A tryptophan on a β-strand, with prolines, valines and charged side chains around it, marks this binding site on a bacterial quercetin dioxygenase-like cupin family protein. The binder is a helical minibinder of 70 residues. Every structure and every effect on binding described here comes from a computational prediction, and none is measured.

Target sequence: MDIRKIDWNSIPWTPVRDGVERKAFSGDGATLALHRLKPGHEPKPHAHENEQIAYILAGTIRFVVGEEEHIIGPGGLLVIPPNIVHWGEVVGDEDVLNLDVFTPRRPEYA

Starting binder sequence: QTELEKEYEYLKAFAERALGHIVEIERILAEYGKQLDPGEYQSLKDDHAAKVVARGWALQQMEKTIKAMQ

Here is the predicted structure of the unmutated complex.
């Protein structure tokens, strides 16, 4: 297995949908995705088999996971269990920068 | 406007947009479902199901917000 140095700044942002962009890379056991969300983007409720750990680096996000709502700012962390419907929406006027960790890997991202 | 009234209007708008998306997905599936490949079909079914859950959440929160105002 090769040691890999990853430079986020060298990975271009890929549009996901209006107001949402992503960069991602995968190791063998996990995928890391960096999402940038603009105020006013339309939330996209979804579910996936991967466990997701969301880490908010900037801005404030309203996460709804199942029936629970969590308002999370910079430094905040949330574990989202597999197969539960969830979405996030930007609160206020600042872009959200959200690092997500998925296990197992999400091959469709990277 | 009070914080509760702002939250109610946010939830109402959220639920209305979710309903619009649900109806549009249902229309697409009814009109073009047989022409979609299996991946596209399943993606729309998954989106539909998730939006139904999200709208249900918003309606439930609206009920709680109304009770809190009164």
């Amino acid at each position: 297995m090769d040691i890999r140095k990853i430079d986020w700044n060298s990975i271009p942002w890929t549009p996901v949908r209006d107001g949402v962009e992503r960069k991602a890379f995968s190791g063998d056991g996990a995928t890391l995705a960096l999402h940038r969300l603009k105020p006013g983007h339309e939330p996209k409720p979804h579910a996936h088999e991967n466990e997701q750990i969301a880490y908010i680096l900037a801005g404030t996000i309203r996460f709804v996971v199942g029936e629970e709502e969590h308002i999370i700012g910079p430094g905040g962390l949330l574990v989202i269990p597999p197969n539960i419907v969830h979405w996030g929406e930007v609160v206020g006027d600042e872009d959200v920068l959200n690092l997500d960790v998925f296990t197992p890997r999400r091959p469709e991202y990277a | 406007q009070t914080e509760l009234e702002k939250e109610y209007e946010y939830l109402k708008a959220f639920a209305e947009r979710a309903l619009g998306h649900i109806v549009e997905i249902e229309r697409i599936l009814a009109e073009y479902g047989k022409q979609l490949d299996p991946g596209e079909y399943q993606s729309l079914k998954d989106d539909h199901a998730a939006k139904v859950v999200a709208r249900g959440w918003a309606l439930q929160q609206m009920e709680k917000t109304i009770k809190a105002m009164q």

In the starting model, the binder's Phe14 in helix 1 and Ala54 and Trp57 in helix 2 gather around that tryptophan, Trp87. Elsewhere, helix 1 meets the target's Glu42, Arg62 and Glu89, while helix 2 runs across its Pro45, Val64 and Val85. Each step is made on the running best, initially the starting binder, and is compared with it.

Step 1, p.Phe14Glu, ranks far lower. In the running best, this helix 1 phenylalanine rests against the target's Pro43 and Trp87, whereas the variant cannot be placed on the target with confidence. Glutamate probably fits poorly because it replaces a flat, nonpolar ring with a charge that is costly to bury. Phe14 stays.

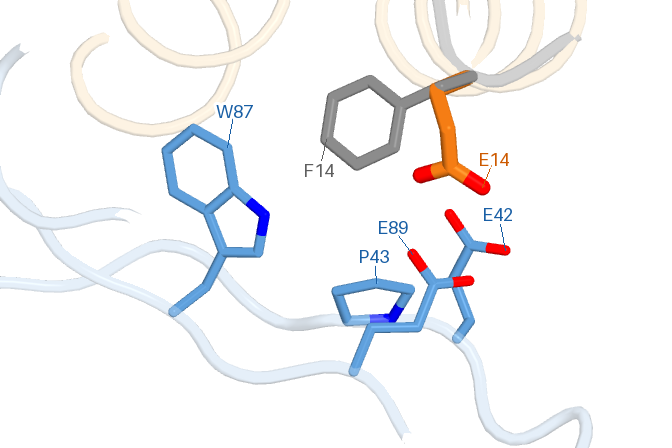
The p.Phe14Glu variant is laid onto the earlier pose, with the old side chain gray, the new one orange, and target residues Glu42, Pro43, Trp87 and Glu89 blue. Only one of the repeated predictions is pictured each time, with dashes for its possible hydrogen bonds; the text counts only contacts that most of the models share.

Step 2 makes the pair p.Ala50Ser/p.Ala54Gly, and predicted affinity is much lower. Both helix 2 alanines lie on the target's Pro45, with Ala50 also touching its Val85 and Ala54 its Trp87. No reliable complex emerges for the variant. Serine brings a hydroxyl to a nonpolar patch, and glycine removes a methyl group and tends to loosen a helix, so either could contribute. Neither is kept.

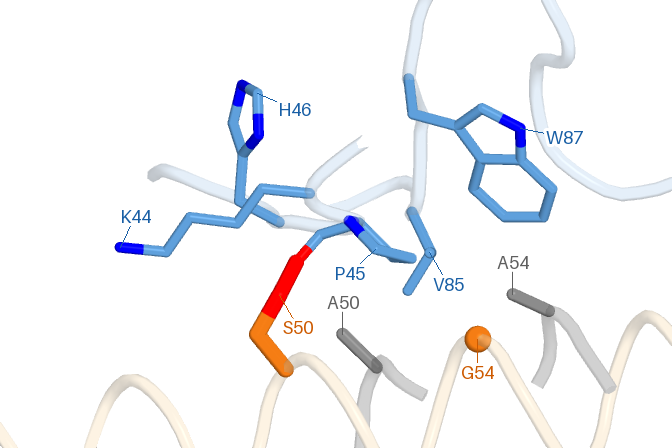
The p.Ala50Ser/p.Ala54Gly changes are shown with target residues including Pro45, Val85 and Trp87.

In step 3, p.Tyr10Ile/p.Gln60Met gives a far poorer predicted binder. Tyr10 in helix 1 lies against the target's Arg62 and Glu89 and hydrogen-bonds to the latter, while Gln60 in helix 2 only grazes the target's Glu67. The variant's position is uncertain. Loss of the tyrosine ring and hydroxyl seems the likelier cause, though the changes are not separated, and both are dropped.

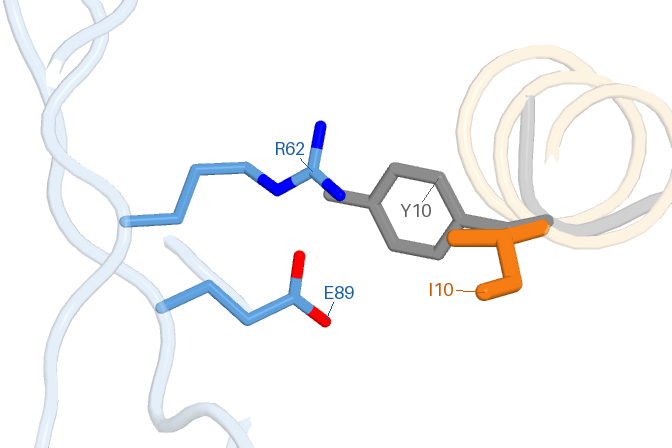
The p.Tyr10Ile change is overlaid on the earlier pose beside target residues Arg62 and Glu89.

Step 4, p.Ala54Lys, is predicted to diminish binding sharply. The alanine methyl tucks against the target's Pro45 and Trp87, and with lysine there the model finds no convincing way to dock the binder. A long, charged side chain presumably lacks room where helix 2 comes so close to these rings. The starting binder remains the running best.

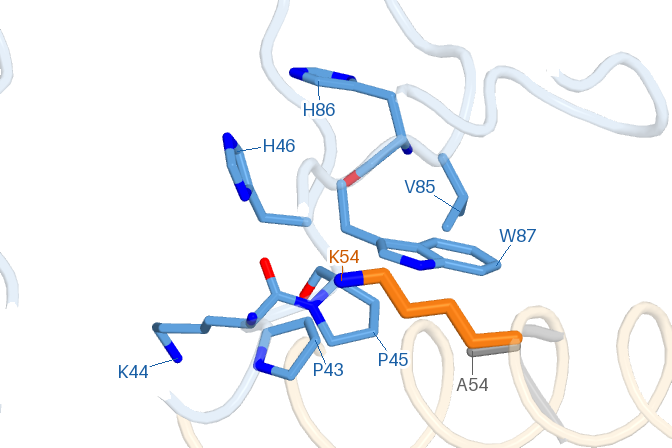
The p.Ala54Lys variant is superimposed on the earlier pose among target residues including Lys44, Pro45, Val85 and Trp87.

Step 5, p.Leu11Tyr, ranks higher. Leu11 in helix 1 has no steady contact with the target, but tyrosine reaches the target's Glu69 and forms a hydrogen bond. Next door, the binder's Tyr10 gains a hydrogen bond to the target's Arg62, and the binder's Glu7 no longer sits close to the like charge of Glu69. The gain plausibly reflects a better polar fit along these charged strands. Tyr11 joins the running best.

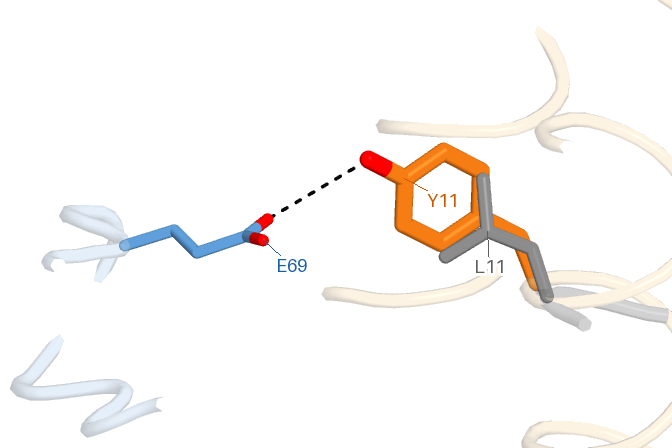
The p.Leu11Tyr change appears beside target residue Glu69.

Step 6 combines p.Tyr10Asp/p.Ala54Leu and is expected to hurt greatly. Tyr10 now both touches and hydrogen-bonds to the target's Arg62 and Glu89, and Ala54 still sits on its Pro45 and Trp87. The variant has no dependable pose. Aspartate is short and would bring negative charge toward Glu89, while leucine may crowd the proline and tryptophan. Their shares of the loss are unknown, and both are discarded.

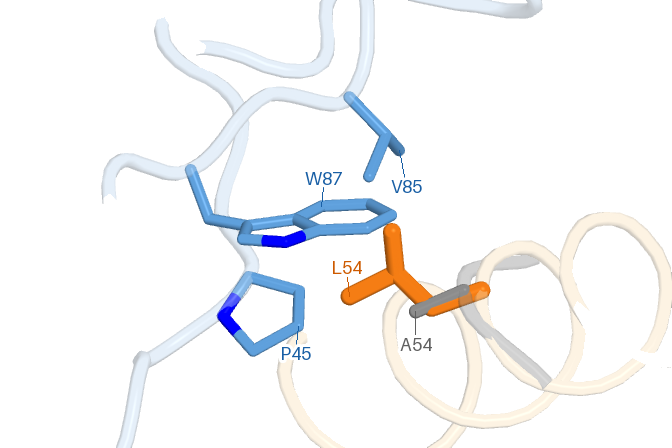
The p.Ala54Leu change is laid onto the earlier pose with target residues Pro45, Val85 and Trp87.

With p.Trp57Val in step 7, predicted affinity is far lower. In the running best, this helix 2 tryptophan spreads across the target's Val64, Glu67, Glu69 and Trp87. With valine, the binder is no longer placed confidently. A small branched side chain probably cannot cover the same broad surface, even though it is hydrophobic. Trp57 is retained.

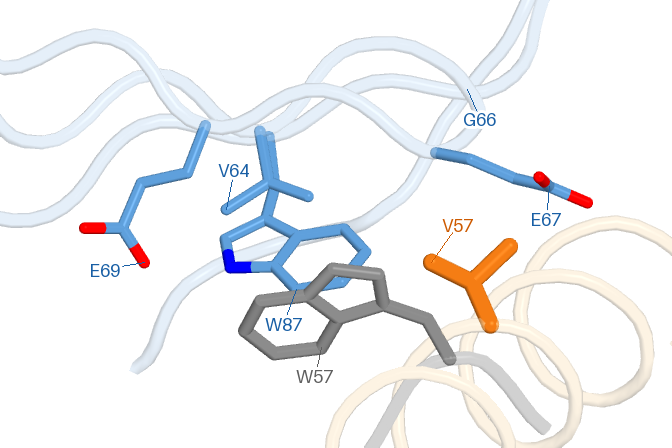
The p.Trp57Val change is shown with target residues Val64, Gly66, Glu67, Glu69 and Trp87.

Step 8, p.Arg17Leu/p.Trp57His, ranks much lower. Arg17 in helix 1 lies along the target's Glu42 and forms a salt bridge with it, and Trp57 covers the patch just described. The variant's contacts cannot be read, because its pose is unreliable. Leucine lacks the reach and charge of arginine, and histidine is smaller and more polar than tryptophan. Either loss might matter, and the running best is unchanged.

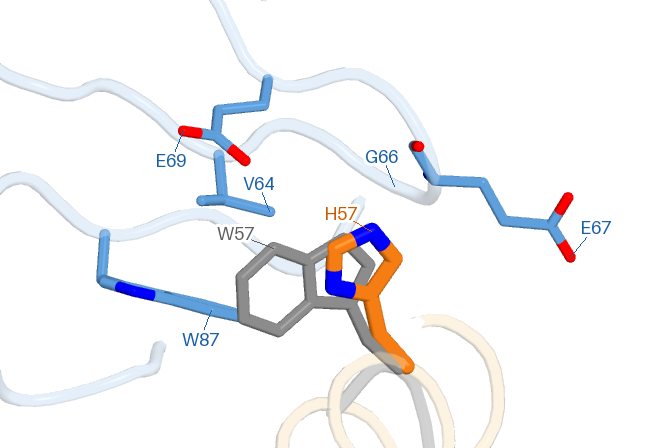
The p.Trp57His change is overlaid on the earlier pose near target residues including Val64, Glu67, Glu69 and Trp87.

In step 9, p.Tyr10Leu/p.Phe14Ile is predicted to diminish binding severely. Beforehand, Tyr10 engages the target's Arg62 and Glu89 and Phe14 leans on its Trp87; afterward, no trustworthy arrangement is found. Both replacements are nonpolar, which suggests that hydrophobicity alone does not satisfy this face of helix 1. Ring shape or the tyrosine hydroxyl may be needed, and both aromatic residues stay.

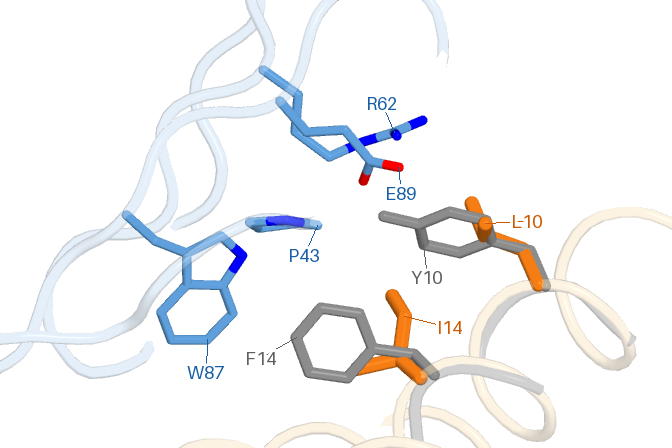
The p.Tyr10Leu/p.Phe14Ile variant is set on the earlier pose with target residues Pro43, Arg62, Trp87 and Glu89.

Step 10, p.Arg17Ser, yields a much poorer predicted binder. It removes the side chain that lies against the target's Glu42 and pairs with its charge, and the model no longer settles on a confident complex. This single change shows that position 17 matters in its own right. Serine is probably too short to reach the target's loop, although packing and charge are not distinguished here. Arg17 is kept.

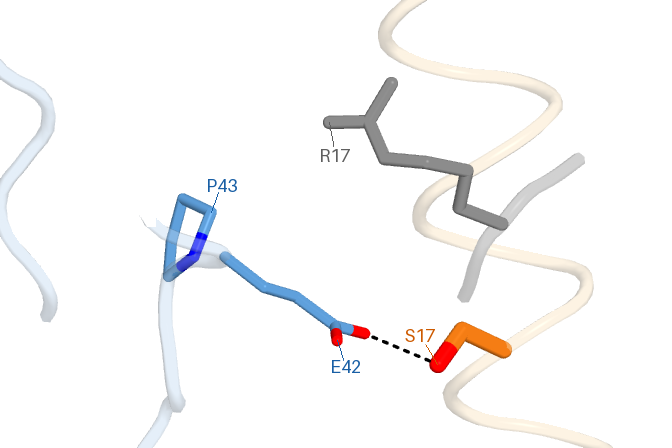
The p.Arg17Ser change is drawn with target residues Glu42 and Pro43.

Step 11, p.Thr2Ser/p.Tyr32Asn, is expected to help. Position 2 lies in the binder's N-terminal loop and position 32 in helix 1, and neither touches the target steadily before or after. The only difference at the interface is that the binder's Ala50 loses contact with the target's Val85, so the contacts do not explain the gain. Both changes pass into the running best.

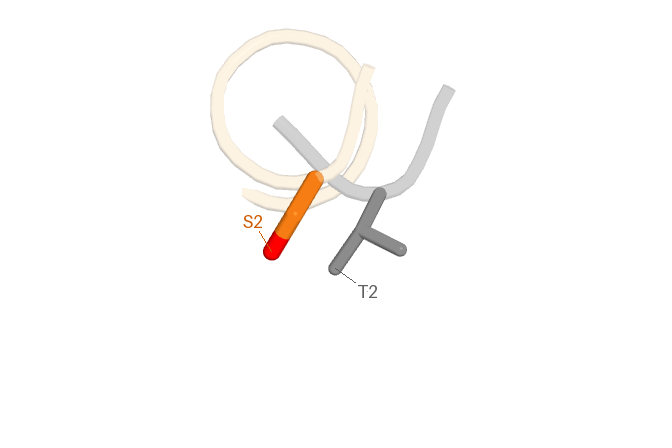
The p.Thr2Ser change is shown with no target residue near enough to draw.

After p.Ala50Met/p.Val53Leu in step 12, predicted affinity is lower. In helix 2, Ala50 touches only the target's Pro45, whereas methionine also reaches its His46 and Val85. Val53, however, sits against Val85, and leucine merely brushes it. Salt bridges also appear from the binder's Arg17 to the target's Glu89 and from the binder's Lys51 to the target's Glu42. Added contacts thus need not improve a design, perhaps because larger side chains disturb a close fit. The pair is set aside.

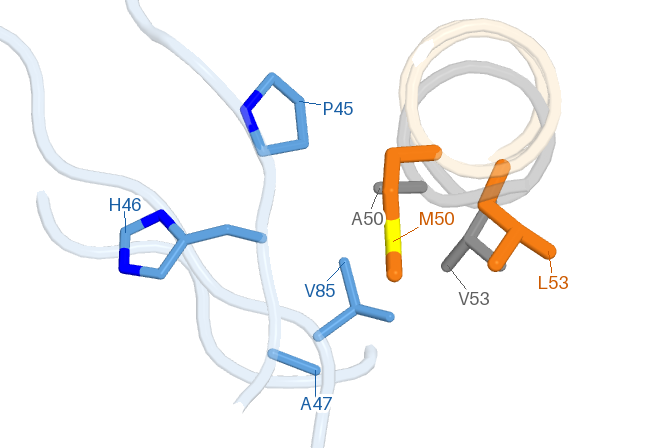
The p.Ala50Met/p.Val53Leu changes appear with target residues Pro45, His46, Ala47 and Val85.

Step 13, p.Lys51Tyr, is predicted to boost binding. Both side chains at this helix 2 position rest on the target's Pro45, but an aromatic face often pairs well with a proline ring, which may account for the gain. Elsewhere, the binder's Phe14 and Ala50 regain contact with the target's Pro43 and Val85, respectively, and its His21 gains a hydrogen bond to the target's Glu42. Arg17 still lies against Glu42 but loses its salt bridge, suggesting that this charge pair is dispensable here. Tyr51 is carried forward.

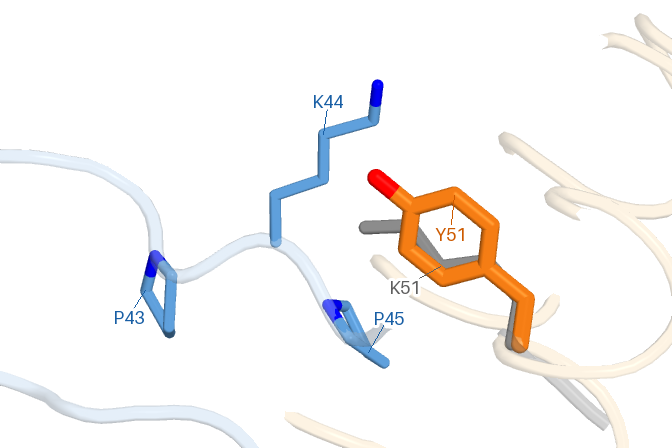
The p.Lys51Tyr change is shown beside target residues Pro43, Lys44 and Pro45.

Step 14, p.Tyr10Trp, ranks far lower. Tryptophan still lies against the target's Arg62 and Glu89, but it hydrogen-bonds to neither. The salt bridge from the binder's Arg17 to the target's Glu42 returns without making up the loss. An aromatic ring alone therefore seems insufficient at position 10, where the hydroxyl and dimensions of tyrosine probably suit the charged pair better. Tyr10 remains.

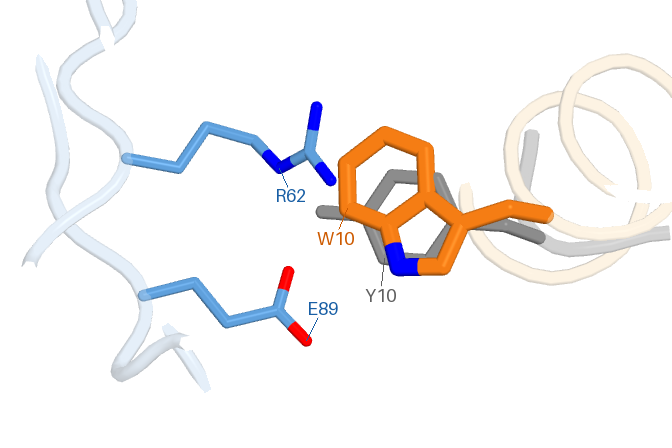
The p.Tyr10Trp change is drawn with target residues Arg62 and Glu89.

In step 15, p.Tyr10Glu/p.Ala54Leu makes a far poorer predicted binder. The running best holds Tyr10 on the target's Arg62 and Glu89 and Ala54 on its Pro45 and Trp87, while the variant cannot be docked reliably. Glutamate could in principle pair with Arg62, but it lacks a ring and may be repelled by Glu89. Leucine may again be too bulky. Neither effect is isolated, and neither change is kept.

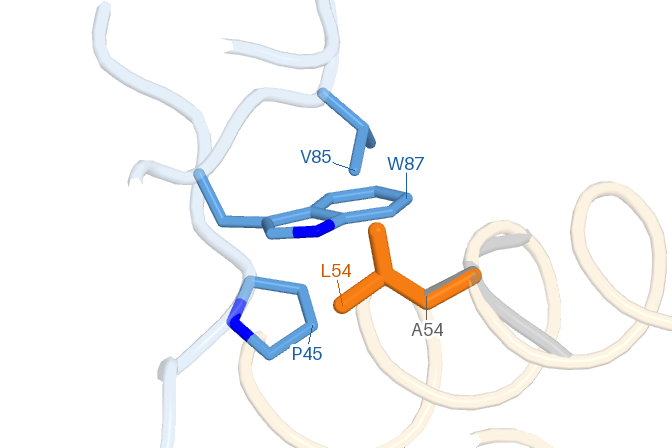
The p.Ala54Leu change is superimposed on the earlier pose next to target residues Pro45, Val85 and Trp87.

Step 16, p.Ala54Gly, is expected to hurt. Alanine fits against the target's Pro45 and Trp87, whereas glycine hardly reaches them, so the methyl group probably fills a small space and may also steady the helix. The loss is milder than in step 2, hinting that Ser50 contributes there, although the two backgrounds differ. Ala54 stays.

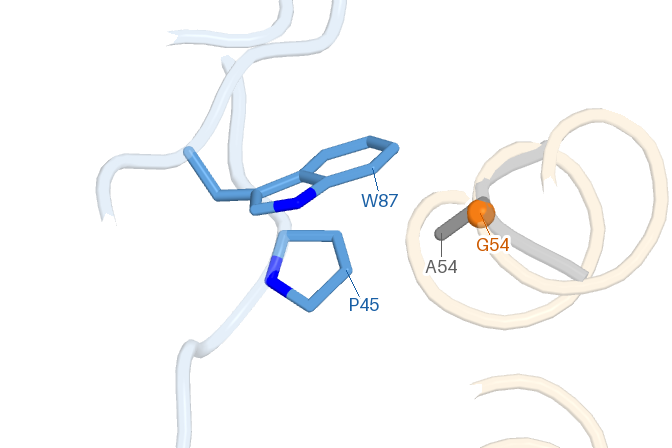
The p.Ala54Gly change is shown with target residues Pro45 and Trp87.

The best design overall is the one from step 13, which carries p.Thr2Ser/p.Leu11Tyr/p.Tyr32Asn/p.Lys51Tyr. It ranks far higher than the starting binder, and its interface is predicted with confidence.

Final binder sequence: QSELEKEYEYYKAFAERALGHIVEIERILAENGKQLDPGEYQSLKDDHAAYVVARGWALQQMEKTIKAMQ

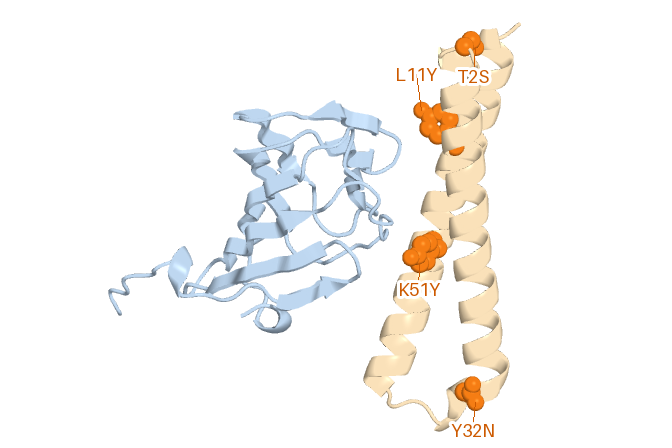
The whole final complex is shown with the target pale blue, the binder pale orange, and the side chains that differ from the start as orange spheres.

The predictions favor a binder that surrounds the target's Trp87 with large aromatic side chains, Phe14 and Trp57, and a small one, Ala54. On the target's charged strands they favor tyrosines, with Tyr10 hydrogen-bonding to Arg62 and Glu89 and Tyr11 to Glu69. Along the target's loop, they favor Tyr51 on Pro45 and the long Arg17 against Glu42. The binder's His21 and Asp47 add polar contacts to the target's Glu42 and Lys44, though neither is varied. Compact Ala50 and Val53 are preferred, as a pair, to larger residues over the target's Val85.

The predictions disfavor glutamate at binder position 14, serine at 17, valine at 57, tryptophan at 10, and either lysine or glycine at 54. Aliphatic or acidic residues at 10, isoleucine at 14, leucine at 54 and histidine at 57 also look unpromising, although they are tested only alongside other changes.